# Reshaping a minibinder's interface with a MoaD/ThiS family protein

The target was a MoaD/ThiS family protein from a Marinimicrobia bacterium.

Target sequence: MTSSANTRISVNIRLNAQMTDILGTNRLTVNVDESSTVSDVKEEIKKNHPSIEIHLDGTLPVISGTMVNPDQVVEKGQEIAFLSPAAGG

Starting binder sequence: QSVVDAWRKAKDLLEKLAKRDPRNADLIAKLKEAVQRRMDKARDSDDETSEFAEEFAETILKILQDWLEKNGDISPDHLRKLITFLAS

The predicted pose of the binder on its target:
Amino acid sequence: MTSSANTRISVNIRLNAQMTDILGTNRLTVNVDESSTVSDVKEEIKKNHPSIEIHLDGTLPVISGTMVNPDQVVEKGQEIAFLSPAAGG
Amino acid sequence: QSVVDAWRKAKDLLEKLAKRDPRNADLIAKLKEAVQRRMDKARDSDDETSEFAEEFAETILKILQDWLEKNGDISPDHLRKLITFLAS
């Protein structure tokens, strides 16, 4: 959604080992509307990177060492890690 | 070795949290069991020094440190989510 009513923000994603191996990078930048949630960011990652979609299921979102709910609103420039229980990180 | 050390510190923090928050003692005990299983797995693994395994354990440790630093009650939902996550 690129509606003029919404500001777009960038958030940074830290990838685990498996997703890094698939994509060839340990970081992504994701653009979402202002007031987007962690869940919205996860869905945007799946849309932009279908190859890692299945590896994002069941992950635990962490921002700045804090476990966050999927409905928490993200802020510009935050780094979100999606921890995977199977890979140990 | 550093992976096992991180899990051991996590277990120690959970003991402190249980003393501070007796209402959640049962959930904290379950989380402590999940951490113990991760620590046992790390001790048995030849890949104990993996950078990714170390980052994972240290991230969990940081979550627990954050909970200890807050003087409020820990969310039972967050405890349950972390228990389920670590048991996966």

Every structure and every effect on binding described here was computed, not measured.

## Helices 3 and 2, facing target R14 and P85

The first round tried T59D on binder helix 3, and the variant, modelled in complex with the target, was seemingly a stronger binder. T59 had rested against target L83. D59 kept that contact and added a salt bridge to target R14, which already paired with binder E55. The extra negative charge beside the arginine probably outweighed the loss of a hydrogen bond between binder K81 and target N69. This design became the current lead.

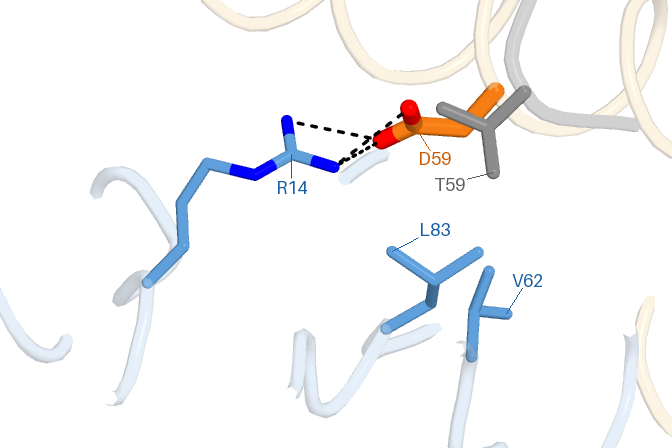
T59D, with the old side chain in gray, the new one in orange, and target R14, V62 and L83 in blue. Each close-up shows one of several predicted models, with close polar atoms joined by dashes; the text counts only contacts that most of the models share.

Once R38N was made on helix 2, the predicted interaction was undermined. R38 had donated a hydrogen bond to the backbone of target P85, whereas N38 found no lasting partner, presumably being too short to reach. New hydrogen bonds elsewhere, from binder K70 and K81 to target T66 and N69, did not compensate, and R38 stayed.

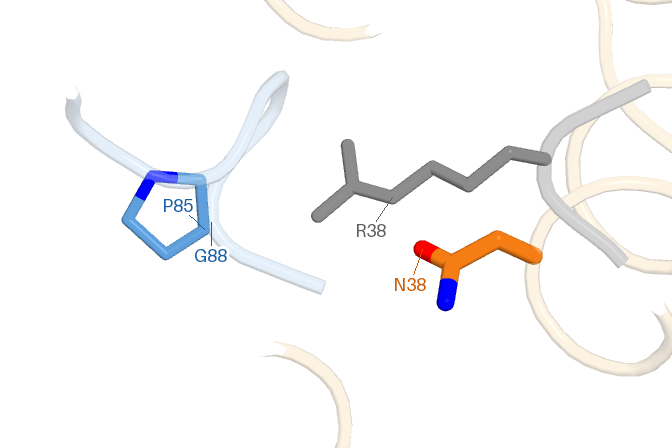
R38N, shown with target P85 and G88.

## Helix 4 around target L60

With K81L in place, predicted binding fell. K81 had lain against target L60 and M67, but the leucine touched only L60, and binder F56 lost contact with target G88. A hydrophobic residue can look natural beside such neighbours, yet this site apparently valued the lysine's reach, its charge or both. The mutation was dropped.

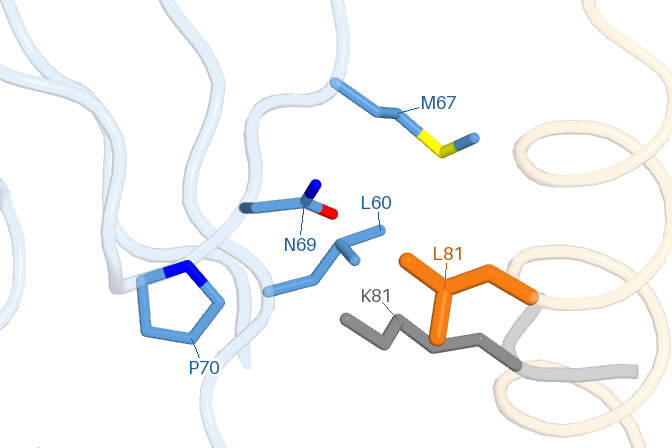
K81L, shown with target L60, M67, N69 and P70.

For F85H, computed binding was far lower. The binder's F85 ring had nestled among target L60, L83, S84 and P85. The variant could not be placed reliably on the target, so its contacts are unknown, but a smaller, more polar ring plausibly suited this largely nonpolar patch poorly. The current lead kept F85.

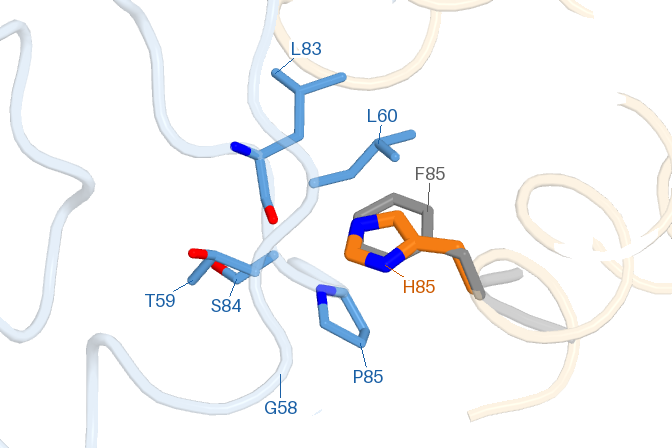
F85H, shown with target residues including L60, L83, S84 and P85.

## Helix 3 near target A17, helix 4 and the binder's tail

The next round combined F52G on helix 3 with H78N on helix 4, and the modelled variant appeared to bind more strongly. F52 had leaned on target N16 and A17, while G52 only grazed target A87, which binder F56 now also contacted. N78 sat against target M67, as H78 had. Removing the bulky ring may have let the target's tail settle closer, but neither mutation was tested alone, so neither can take the credit. Both joined T59D in the current lead.

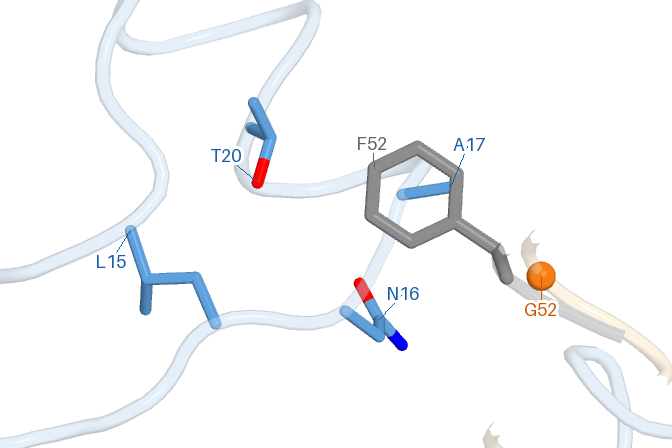
F52G, shown with target L15, N16, A17 and T20.

After S88Q was made at the binder's last residue, the predicted interaction remained much as in the current lead. S88 had only brushed target P85. The glutamine made fuller contact with it, while binder K81 slipped off target L60. A contact from a potentially mobile chain end may be worth little, and S88 was retained.

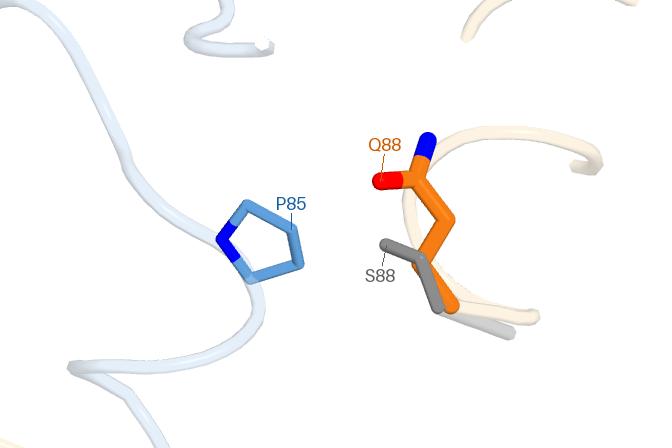
S88Q, shown with target P85.

With K81R in place on helix 4, predicted binding rose. The lysine had touched target L60 and M67. The arginine gave up L60, stayed against M67, and formed hydrogen bonds to target N69 and the backbone of target V68. Its long stem and guanidinium tip seemed to serve both the nonpolar and polar parts of this loop. Binder F56 and L82 lost their contacts with target A87 and M67, respectively, but the balance was favorable and R81 entered the current lead.

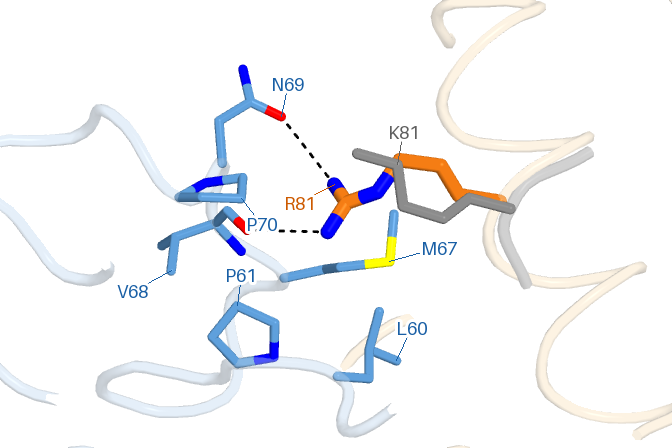
K81R, shown with target residues including L60, M67, V68 and N69.

For S88Q, tried again on this new background, computed binding was about steady. Glutamine once more turned a glancing touch on target P85 into a closer one, this time with nothing lost elsewhere. That suggested the added contact itself contributed little, and the mutation was not carried forward.

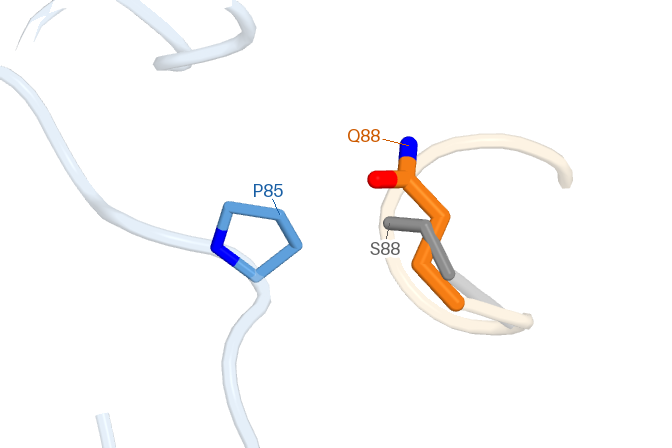
S88Q in the R81 background, shown with target P85.

## Helices 3 and 4 across target V62, L83 and P85

The I63L variant, modelled with the target, was seemingly a much weaker binder. On helix 3, I63 had fitted against target V62 and M67, whereas the leucine met T66 and M67. Farther away, binder R38 lost its hydrogen bond to the target P85 backbone, and binder E55 traded its salt bridge with target R14 for a hydrogen bond to the target A17 backbone. Other new contacts, from binder F56 and K70, did not make up the difference. Merely moving a side chain's branch point may have shifted the whole fit, and I63 was kept.

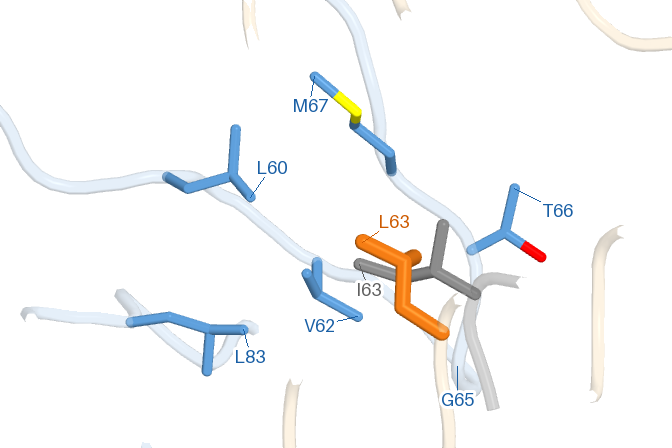
I63L, shown with target residues including V62, T66 and M67.

Once F56N was made on the same helix, the modelled interaction weakened. The phenylalanine had covered target P85 and G88. The asparagine instead formed a hydrogen bond to the backbone of target S84, and binder I63 lost touch with target V62. Proline and glycine offer surfaces that suit a flat ring, and the new polar bond probably could not replace that packing. F56 remained.

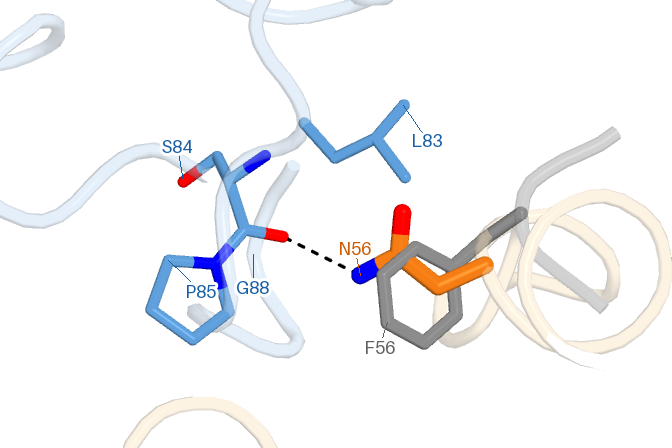
F56N, shown with target L83, S84, P85 and G88.

With I63M in place, predicted binding fell sharply. The methionine held on to target M67 but, like the leucine, lost the isoleucine's contact with target V62. A rigid, beta-branched side chain may fill this spot better than a flexible one, although that lost contact hardly explains the size of the drop. The current lead was unchanged.

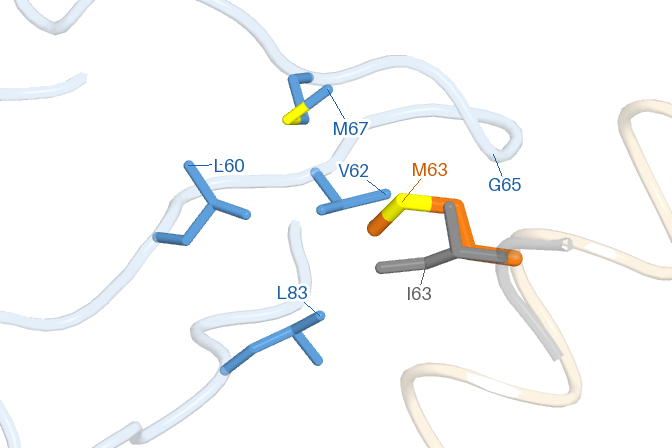
I63M, with the old binder laid onto the new pose, shown with target residues including V62, M67 and L83.

For F85M on helix 4, computed binding was lower. The methionine still reached target L60 and L83 but lacked the ring's contacts with S84 and P85. Binder R38 now rested on target P85 without its hydrogen bond, and new contacts from binder F56 and R81 did not offset the losses. Together with the histidine result, this suggested that position 85 needed both nonpolar character and breadth, so F85 stayed.

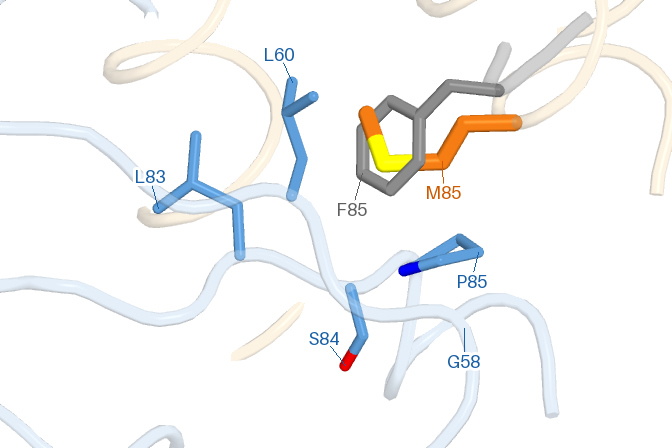
F85M, shown with target G58, L60, L83, S84 and P85.

Modelled in complex with the target, the I63D variant looked like a far weaker binder. No dependable arrangement of the complex emerged, so there were no new contacts to inspect. The isoleucine had lain against nonpolar target V62 and M67, where burying a carboxylate would probably be costly. The mutation was discarded.

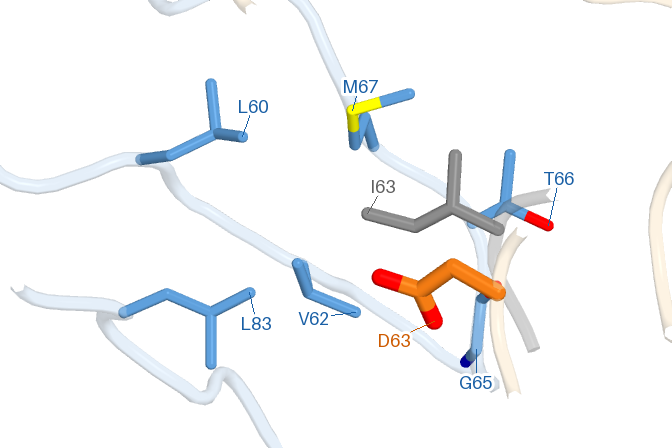
I63D, shown with target residues including L60, V62, M67 and L83.

## Along the target's T66 to N69 loop

Once K70T on helix 3 and R81M on helix 4 were made together, the predicted interaction was severely undermined. K70 had only skimmed target T66, and T70 made no persistent contact. M81 kept the arginine's contact with target M67 and added L60, while binder L82 returned to M67, but the hydrogen bonds to target V68 and N69 were gone. Their loss is a plausible cause, though the share due to K70T cannot be separated. Neither mutation was kept.

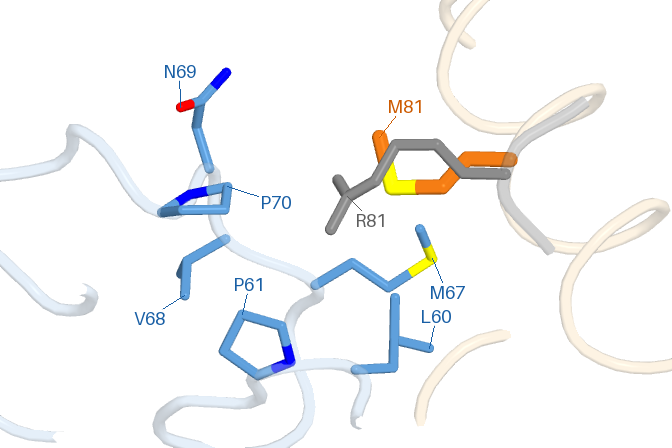
R81M, shown with target residues including L60, M67, V68 and N69.

With R81N in place, predicted binding dropped. The asparagine scarcely reached target M67 and did not reproduce the arginine's hydrogen bonds to target V68 and N69. Binder I63 also came away from target V62. Polarity without length was apparently not enough, and the current lead kept R81.

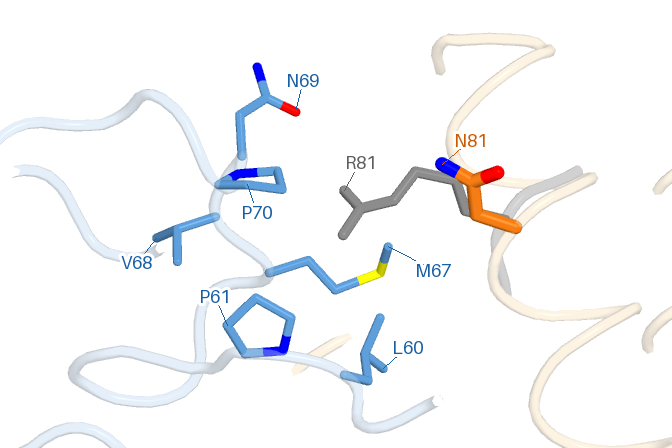
R81N, shown with target residues including M67, V68 and N69.

## Helix 2 and the target's C-terminus

For K41A, computed binding was roughly steady. K41 had formed a hydrogen bond to the backbone of target G89, while the alanine had no stable contact. A bond to the target's last residue, likely flexible and exposed to water, may have added little. With no gain predicted, K41 was left in place.

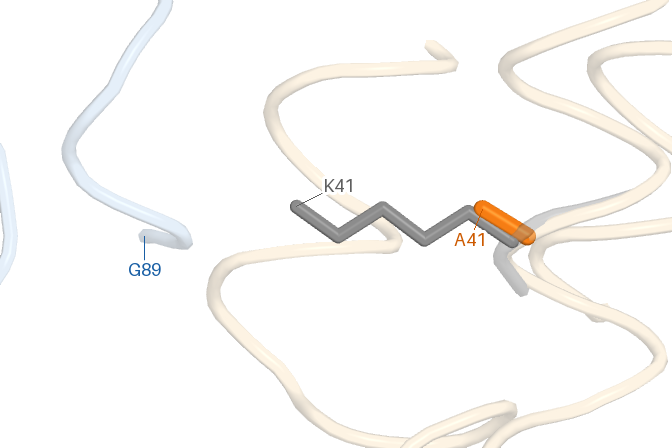
K41A, shown with target G89.

## The interface as a whole

The best design carried T59D, F52G, H78N and K81R. It was predicted to bind far better than the starting design, and its interface was modelled with confidence.

Final binder sequence: QSVVDAWRKAKDLLEKLAKRDPRNADLIAKLKEAVQRRMDKARDSDDETSEGAEEFAEDILKILQDWLEKNGDISPDNLRRLITFLAS

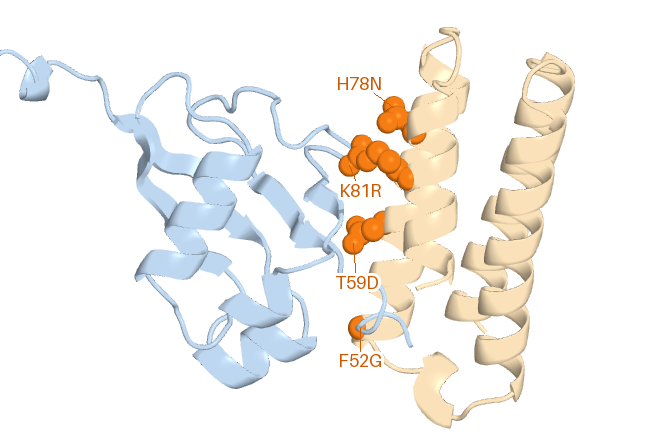
The final complex, with the target in pale blue, the binder in pale orange, and side chains that differ from the start as orange spheres.

The predictions favor a closely fitted nonpolar centre: binder I63 against target V62 and M67, binder F85 over target L60 and L83 to P85, and binder F56 on target P85 and G88. Position 63 appears especially demanding, since even leucine and methionine were heavily penalized. Phenylalanine was preferred over asparagine at 56, and over histidine or methionine at 85.

Around that centre, they favor charged side chains that reach a partner. Binder D59 joins E55 at target R14, R38 extends to the target P85 backbone, and R81 lies along target M67 while bonding to V68 and N69. Binder G52 and N78 are supported only as a pair, and the mutations tried at 41 and 88 made little difference.

The predictions argue against shortening the arginines at 38 and 81, making position 81 purely hydrophobic, reshaping I63, or placing polar groups in the nonpolar centre, even where they offer a new hydrogen bond.